Substitutions in an antibody Fv against an archaeal TfoX N-terminal domain-containing protein

This site asks a binder to cover small nonpolar patches while accommodating the lysines, arginines and acidic residues around them. The surface is largely helical and belongs to a TfoX N-terminal domain-containing protein from Archaea, of which the sequence below may be one domain. All structures and binding outcomes here come from computation, and none has been measured.

Target: MEWKKALAELVELLAQRMKKVDCQFREMFGYPAYFINGNMFTGVHAEDIFLRLSTSDIQKIMKTHSQVTPFEPMPGRAMSGYVVIPKTVHMNDKAFAEWLGRSIEYVSSLPPKQKKR

Starting Fv: VH: DVQLQESGPSLVKPSQTLSLTCSVTGDSIKRRVWSWIRKFPGNRLEYMGFVYFDGDAYYNPSLKSRISITRDTSKNQYYLDLNSVTTEDTATYYCANGDGDYWGQGTLVTVSA VL: DIVLTQSPATLSVTPGNSVSLSCRASQSVDHFLHWYQQKSHESPRLLIKYISELESGIPSRFSGSGSGTDFTLSINSVETEDFGMYFCQQDIQSPDTFGGGTKLEIK

Structure prediction before any mutation:
Amino acid sequence: MEWKKALAELVELLAQRMKKVDCQFREMFGYPAYFINGNMFTGVHAEDIFLRLSTSDIQKIMKTHSQVTPFEPMPGRAMSGYVVIPKTVHMNDKAFAEWLGRSIEYVSSLPPKQKKR
Amino acid sequence: DVQLQESGPSLVKPSQTLSLTCSVTGDSIKRRVWSWIRKFPGNRLEYMGFVYFDGDAYYNPSLKSRISITRDTSKNQYYLDLNSVTTEDTATYYCANGDGDYWGQGTLVTVSA
Amino acid sequence: DIVLTQSPATLSVTPGNSVSLSCRASQSVDHFLHWYQQKSHESPRLLIKYISELESGIPSRFSGSGSGTDFTLSINSVETEDFGMYFCQQDIQSPDTFGGGTKLEIK
Repeated sequence: MEWKKALAELVELLAQRMKKVDCQFREMFGYPAYFINGNMFTGVHAEDIFLRLSTSDIQKIMKTHSQVTPFEPMPGRAMSGYVVIPKTVHMNDKAFAEWLGRSIEYVSSLPPKQKKR
Repeated sequence: DVQLQESGPSLVKPSQTLSLTCSVTGDSIKRRVWSWIRKFPGNRLEYMGFVYFDGDAYYNPSLKSRISITRDTSKNQYYLDLNSVTTEDTATYYCANGDGDYWGQGTLVTVSA
Repeated sequence: DIVLTQSPATLSVTPGNSVSLSCRASQSVDHFLHWYQQKSHESPRLLIKYISELESGIPSRFSGSGSGTDFTLSINSVETEDFGMYFCQQDIQSPDTFGGGTKLEIK
């Protein structure tokens, strides 16, 4: 797997949105990632923002925004429950905030994961 | 069923602050986007601003120095304050969710001496 | 700000006939174009999201089409409850803006 540096502008966008969210930050292989109770829910992978959503919300977002795709950090292997948020969505502050809120709500409802490392 | 209800004064004097409350039932306001929209005489709609899931707000630049949108998640309410009003602020004020599928019934606010 | 221009300003129609309402954007709004209906003394009612997605409970005689800067709301066989104001709205970028509206009235 070839790792590309996360786009600084997306890193800053996401950091501003997470400033008041009770979550933990980790840098994963040079990519910022955010966790609630040990469950990852968003981050920046190269030039993409990825987001974890419920199954029903994944279906809704992919129907509503045709450029949303499954998150495949390894080519050909989709990471279950994750999508890539395209520029047309994350440049739209209101739309992005709605999906972030849904993600936070979903992941906050999940059982805590034990932190490793 | 999500329901929104505006409340506040129907008459405000020029130079005063217009303060409105939106009460939300049937869903929590904590993790969603919530908006204020107004309709002027003559059927012109203006999007005034919204509050984010984290409590930060965005304001229409035309109102930025005069407007404040805040929320109280413990009461499941969010608020509009519009400072230094003039007769040109006379409008029907609506609260709505970010997706626009739920609106309050609207409240007419008249700004008059 | 993105300007949405709706035409015509008023459209008179006999019930049973079909109509089309136009909305033109001053720059591309991609698929972030929505349609609202507002009857007298009522709040706006969302009809269509994202150009063509009909909202739950909205009759199938309503449809939306278009792309980029040119959008159309169509009503096949207008019924008497359809008379009122129709607004397009964009939310691709802040501030959200609305068109000036089209009044649909009985001929």

HC and LC mark the antibody's heavy and light chains, each numbered sequentially, and residues without either label belong to the target. Each candidate is built from and compared with the working design, the best one so far.

Candidate 1. With HC Val33Glu and HC Phe53Asn, predicted affinity falls sharply, and no reliable pose emerges. In the starting Fv, HC Val33 in CDR-H1 rests against Lys94, Ala97 and Glu98, while HC Phe53 in CDR-H2 covers Val21, Ala97, Leu100, Gly101 and Ile104. An acid beside Glu98 and a small amide on a nonpolar patch are both plausible liabilities, but their effects cannot be separated.

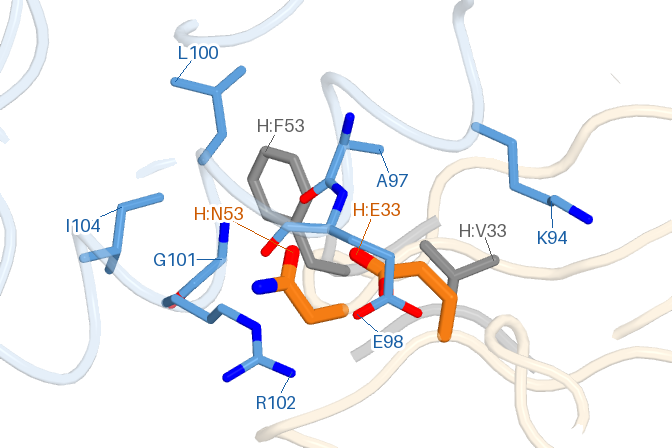
HC Val33Glu and HC Phe53Asn overlaid on the earlier pose near Lys94, Ala97, Glu98 and Leu100, with old side chains gray, new ones orange and target residues blue. Dashes in these pictures mark polar contacts in a single prediction; some don't hold up in repeat predictions, and the text doesn't count them.

Candidate 2. HC Phe53Lys with LC Asp30Asn ranks far worse, again without a dependable pose. LC Asp30 in CDR-L1 only grazes Thr88, so suspicion falls on replacing the HC Phe53 ring with a charge that would be costly to bury. That remains an inference, since neither substitution is tested alone.

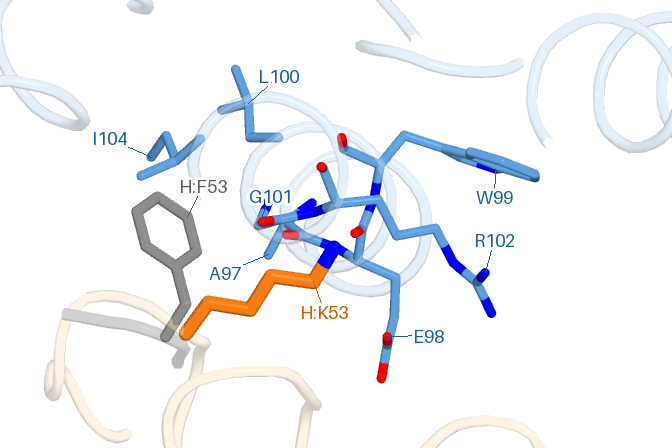
HC Phe53Lys overlaid on the earlier pose beside Ala97, Leu100, Gly101 and Ile104.

Candidate 3. LC Asp96Lys is predicted to bind much more weakly and cannot be placed with confidence. The original CDR-L3 aspartate forms a salt bridge with Lys94, as does LC Asp91. Reversing its charge probably turns attraction into repulsion, and this single substitution is enough to unsettle the modelled complex.

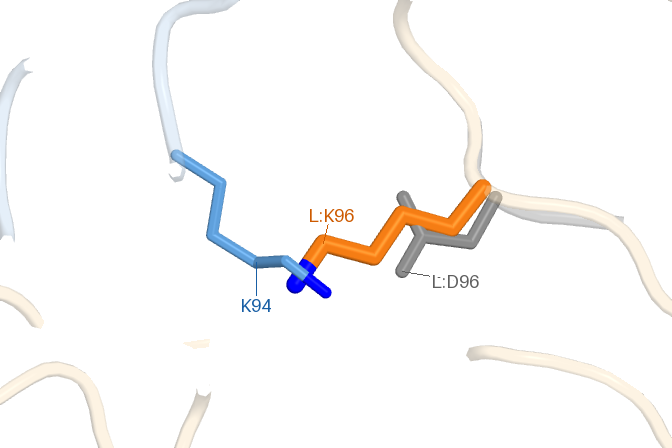
LC Asp96Lys overlaid on the earlier pose next to Lys94.

Candidate 4. HC Gly98Leu and LC Ile92Leu make the modelled interface deteriorate severely, leaving no credible pose. Both original residues hydrogen-bond through their backbones, HC Gly98 in CDR-H3 to Lys94 and LC Ile92 in CDR-L3 to Asn92. Glycine allows a close approach that leucine could obstruct, making it the likelier cause, though the light-chain change may contribute.

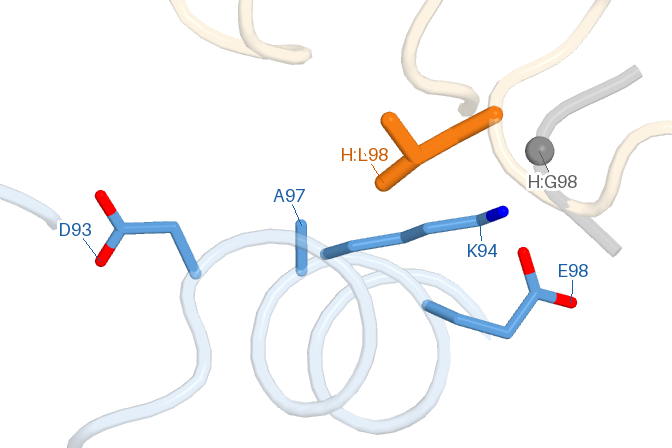
HC Gly98Leu with Asp93, Lys94, Ala97 and Glu98.

Candidate 5. LC Phe32Tyr with LC Ile92Val is predicted to bind more tightly and becomes the working design. The CDR-L1 phenylalanine lies against His65, Thr88 and Asn92. Tyrosine keeps the His65 and Asn92 contacts, reaches Ala95 and hydrogen-bonds to the Thr88 backbone, while LC Val92 preserves the backbone bond to Asn92. The added hydroxyl may explain the gain, but credit belongs to the pair.

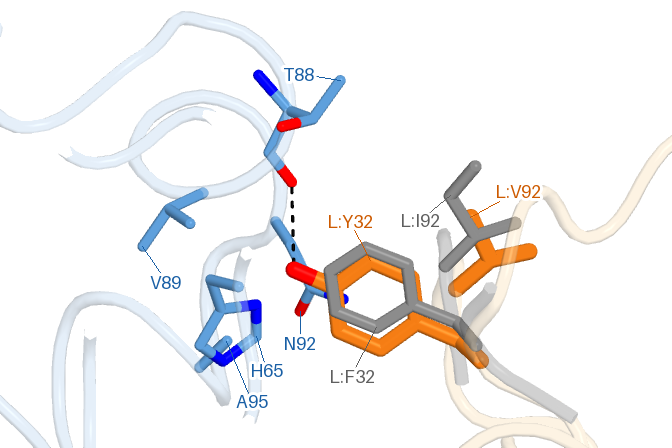
LC Phe32Tyr and LC Ile92Val among His65, Thr88, Asn92 and Ala95.

Candidate 6. HC Asp54Glu and LC Tyr32Asn leave predicted affinity about the same, so neither is kept. In CDR-H2, HC Asp54 has only marginal contact with Arg17 and Lys20, whereas the longer glutamate packs against Lys20 and Val21. LC Asn32 gives up the ring's packing but retains the bond to Thr88, and HC Asp99 loses its salt bridge with Arg102. Either the ring is dispensable or gains elsewhere offset the losses.

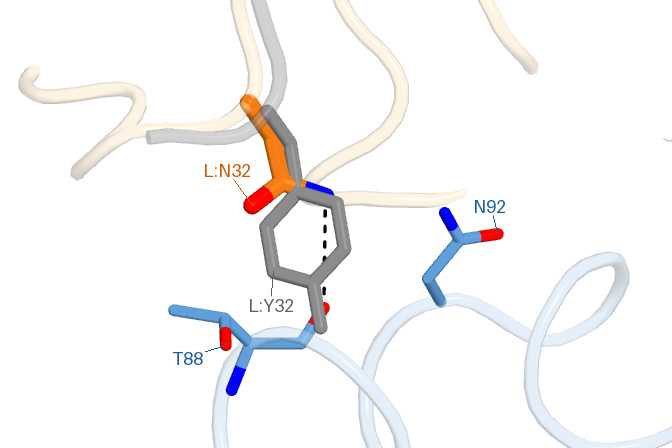
LC Tyr32Asn near Thr88 and Asn92, with the earlier binder overlaid on the new pose.

Candidate 7. With HC Val33Asn and HC Tyr52Phe, the modelled interaction gets much weaker. Asparagine scarcely reaches Lys94, Ala97 and Glu98, which valine packs against. HC Phe52 in CDR-H2 keeps the tyrosine's contacts with Arg17 and Ala97 and adds Asp93, but HC Phe53 loses Gly101 and LC His31 loses its bond to the Thr64 backbone. Both polar replacements of HC Val33 now accompany large declines, suggesting a need for compact nonpolar packing, although the missing tyrosine hydroxyl could also matter.

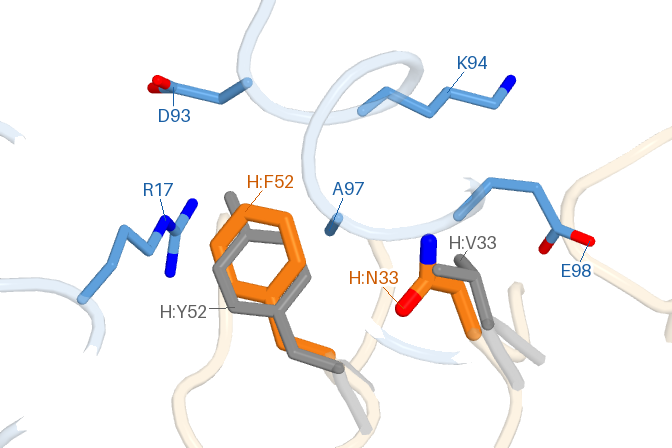
HC Val33Asn and HC Tyr52Phe facing Arg17, Asp93, Lys94, Ala97 and Glu98.

Candidate 8. LC Glu53Val raises predicted affinity and joins the working design. The CDR-L2 glutamate barely meets Lys63 and Thr64; valine packs against both, and LC Tyr32 gains packing on Thr88. Although a nearby lysine might seem to call for an acid, the glutamate forms no salt bridge. Valine probably fits better against the nonpolar parts of these two residues.

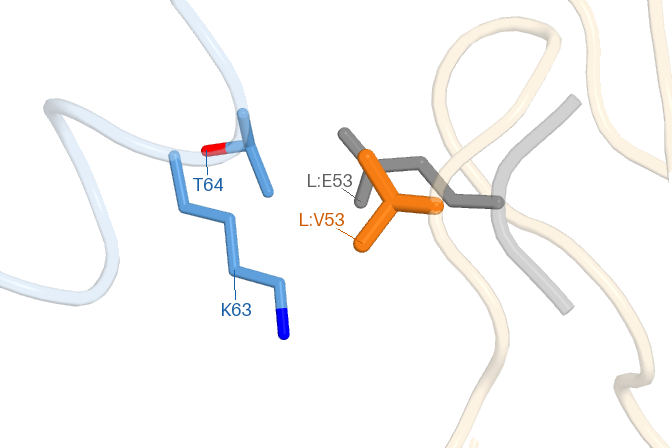
LC Glu53Val beside Lys63 and Thr64.

Candidate 9. HC Asp99Tyr ranks worse. This CDR-H3 aspartate sits close to the like-charged Glu98 but forms a salt bridge with Arg102. Tyrosine gives up both interactions and leans on Lys60, while HC Arg31 loses contact with Gly101 and HC Val33 loses a backbone bond to Glu98. Relieving the repulsion apparently does not repay those losses.

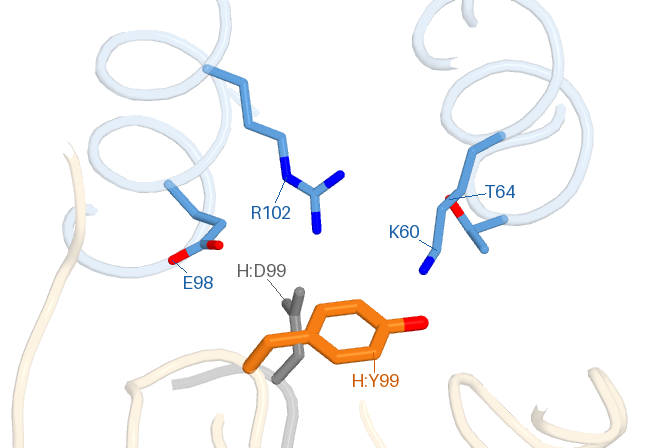
HC Asp99Tyr with Lys60, Thr64, Glu98 and Arg102.

Candidate 10. LC Asp91Ser with LC Asp96Lys lowers predicted affinity drastically and yields no trustworthy pose. The pair removes both acids that bridge to Lys94 and introduces a positive charge. Because LC Asp96Lys is already so disruptive alone, this says little about LC Asp91, beyond showing that serine there offers no rescue.

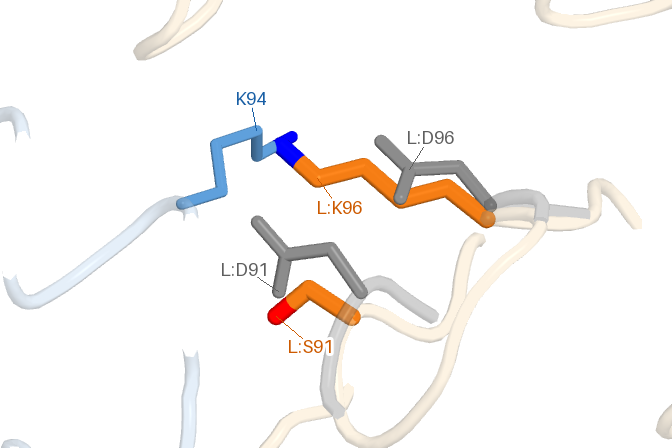
LC Asp91Ser and LC Asp96Lys overlaid on the earlier pose around Lys94.

Candidate 11. With HC Arg31Phe and HC Phe50Gln, the modelled interface improves, and both enter the working design. HC Phe31 in CDR-H1 covers the same Gly101, Ile104 and Glu105 as the arginine, and HC Gln50 in CDR-H2 still packs on Lys94. HC Tyr52 gains packing on Lys94 and a bond to its backbone, and HC Gly98 also bonds to Lys94, while HC Val33 loses its backbone bond to Glu98. A ring may suit the flat glycine-isoleucine patch, and an amide the charged surroundings of Lys94, but neither effect is isolated.

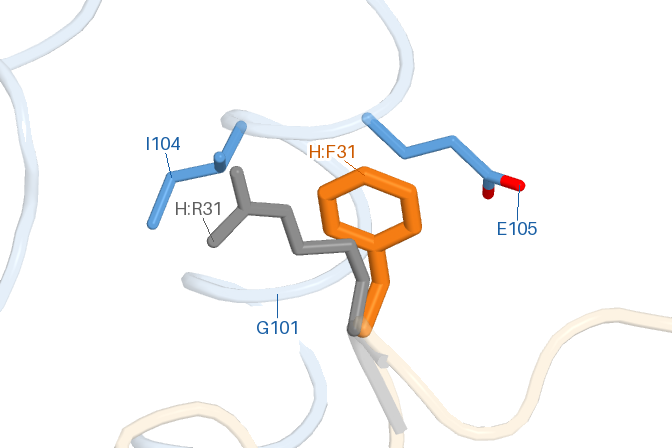
HC Arg31Phe against Gly101, Ile104 and Glu105.

Candidate 12. HC Arg32Lys with HC Asp54Asn is predicted to bind more weakly. In CDR-H1, lysine keeps the arginine's salt bridge with Glu105 and avoids its close approach to Arg102. HC Asp54, however, now bridges to Arg17 in the working design, and asparagine only brushes Arg17 and Lys20. The lost charge pair is the more evident explanation, though not a proven one.

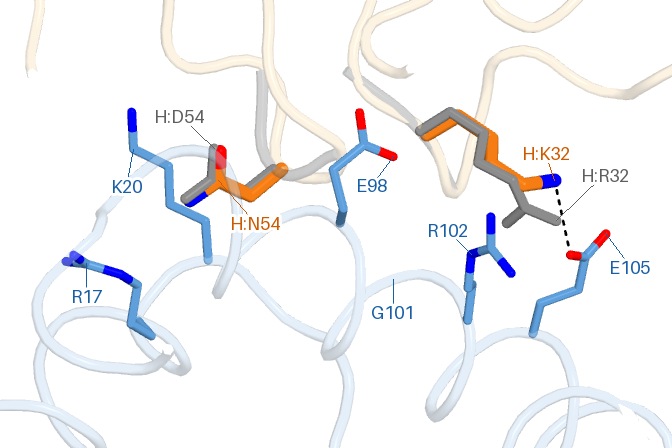
HC Arg32Lys and HC Asp54Asn with Arg17, Lys20, Arg102 and Glu105.

Candidate 13. HC Asp56Asn with LC Tyr50Thr ranks about level, and the working design stands. The CDR-H2 salt bridge to Lys20 becomes a hydrogen bond. In CDR-L2, threonine keeps the tyrosine's contact with Thr64 but loses His65. LC Val53 gains packing on Thr64 as LC His31 loses its bond there, so this edge seems able to rearrange at little cost.

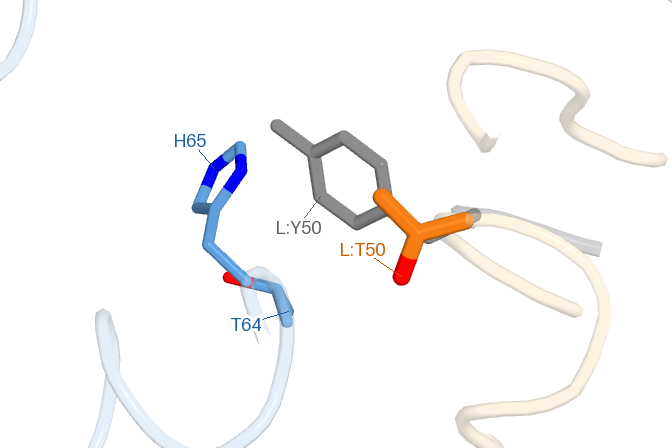
LC Tyr50Thr beside Thr64 and His65.

Candidate 14. HC Asp56Glu and LC Tyr32Ser leave the modelled interaction essentially unchanged and are not adopted. Glutamate preserves the Lys20 salt bridge. Serine trades the tyrosine's packing and Thr88 bond for a hydrogen bond to Asn92. LC His31 loses its bonds to Thr64 and His65, while HC Tyr52 gains one to Asp93 and HC Gly98 one to Glu98. With such compensation, neither the ring nor the Thr88 bond appears essential.

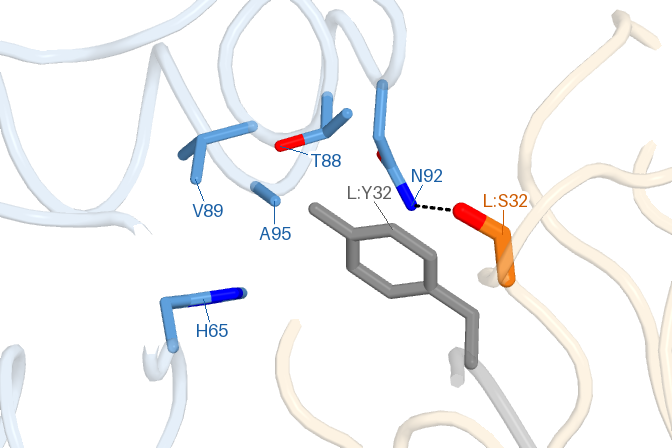
LC Tyr32Ser among His65, Thr88, Asn92 and Ala95.

Candidate 15. HC Asp56Asn alone makes no appreciable difference to predicted affinity and is not kept. A hydrogen bond again replaces the Lys20 salt bridge, and HC Asp99 picks up a bridge to Lys60. A neutral polar partner seems sufficient for Lys20, which also suggests that LC Tyr50Thr has little effect in candidate 13.

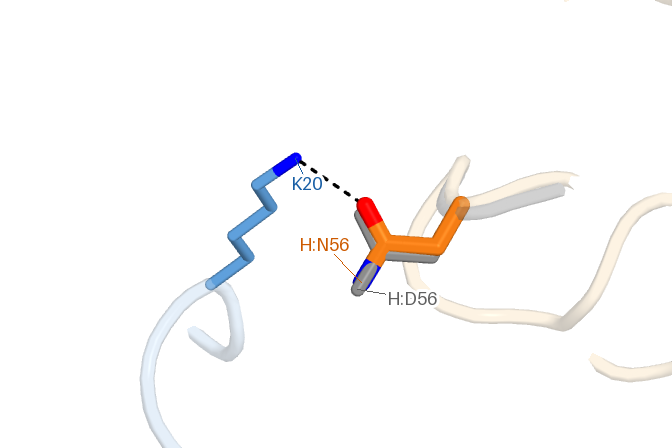
HC Asp56Asn next to Lys20.

The best design overall is candidate 11, carrying HC Arg31Phe, HC Phe50Gln, LC Phe32Tyr, LC Glu53Val and LC Ile92Val. It has a confidently modelled interface and is predicted to bind far more tightly than the starting Fv.

Final Fv: VH: DVQLQESGPSLVKPSQTLSLTCSVTGDSIKFRVWSWIRKFPGNRLEYMGQVYFDGDAYYNPSLKSRISITRDTSKNQYYLDLNSVTTEDTATYYCANGDGDYWGQGTLVTVSA VL: DIVLTQSPATLSVTPGNSVSLSCRASQSVDHYLHWYQQKSHESPRLLIKYISVLESGIPSRFSGSGSGTDFTLSINSVETEDFGMYFCQQDVQSPDTFGGGTKLEIK

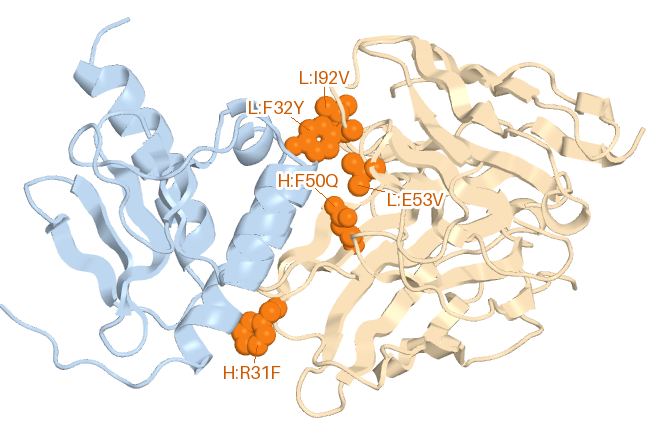
The final complex, with the target pale blue, the binder pale orange and side chains that differ from the start as orange spheres.

The predictions favor a binder that surrounds Lys94 with acids at LC 91 and LC 96, with glycine at HC 98 and tyrosine at HC 52 supplying hydrogen bonds and glutamine at HC 50 alongside. They favor aromatic rings at HC 31 and HC 53 over the patch around Gly101 and Ile104, and compact nonpolar side chains at HC 33 and LC 53. Aspartates at HC 54 and HC 99 pair with Arg17 and Arg102, and arginine at HC 32 pairs with Glu105. LC 32, LC 50 and HC 56 tolerate the polar alternatives tried.

The clearest things to avoid are a positive charge at LC 96 and tyrosine in place of the acid at HC 99. On the less direct evidence of paired substitutions, the predictions also disfavor polar or charged residues at HC 33 and HC 53, bulk at HC 98 and loss of the charge at HC 54.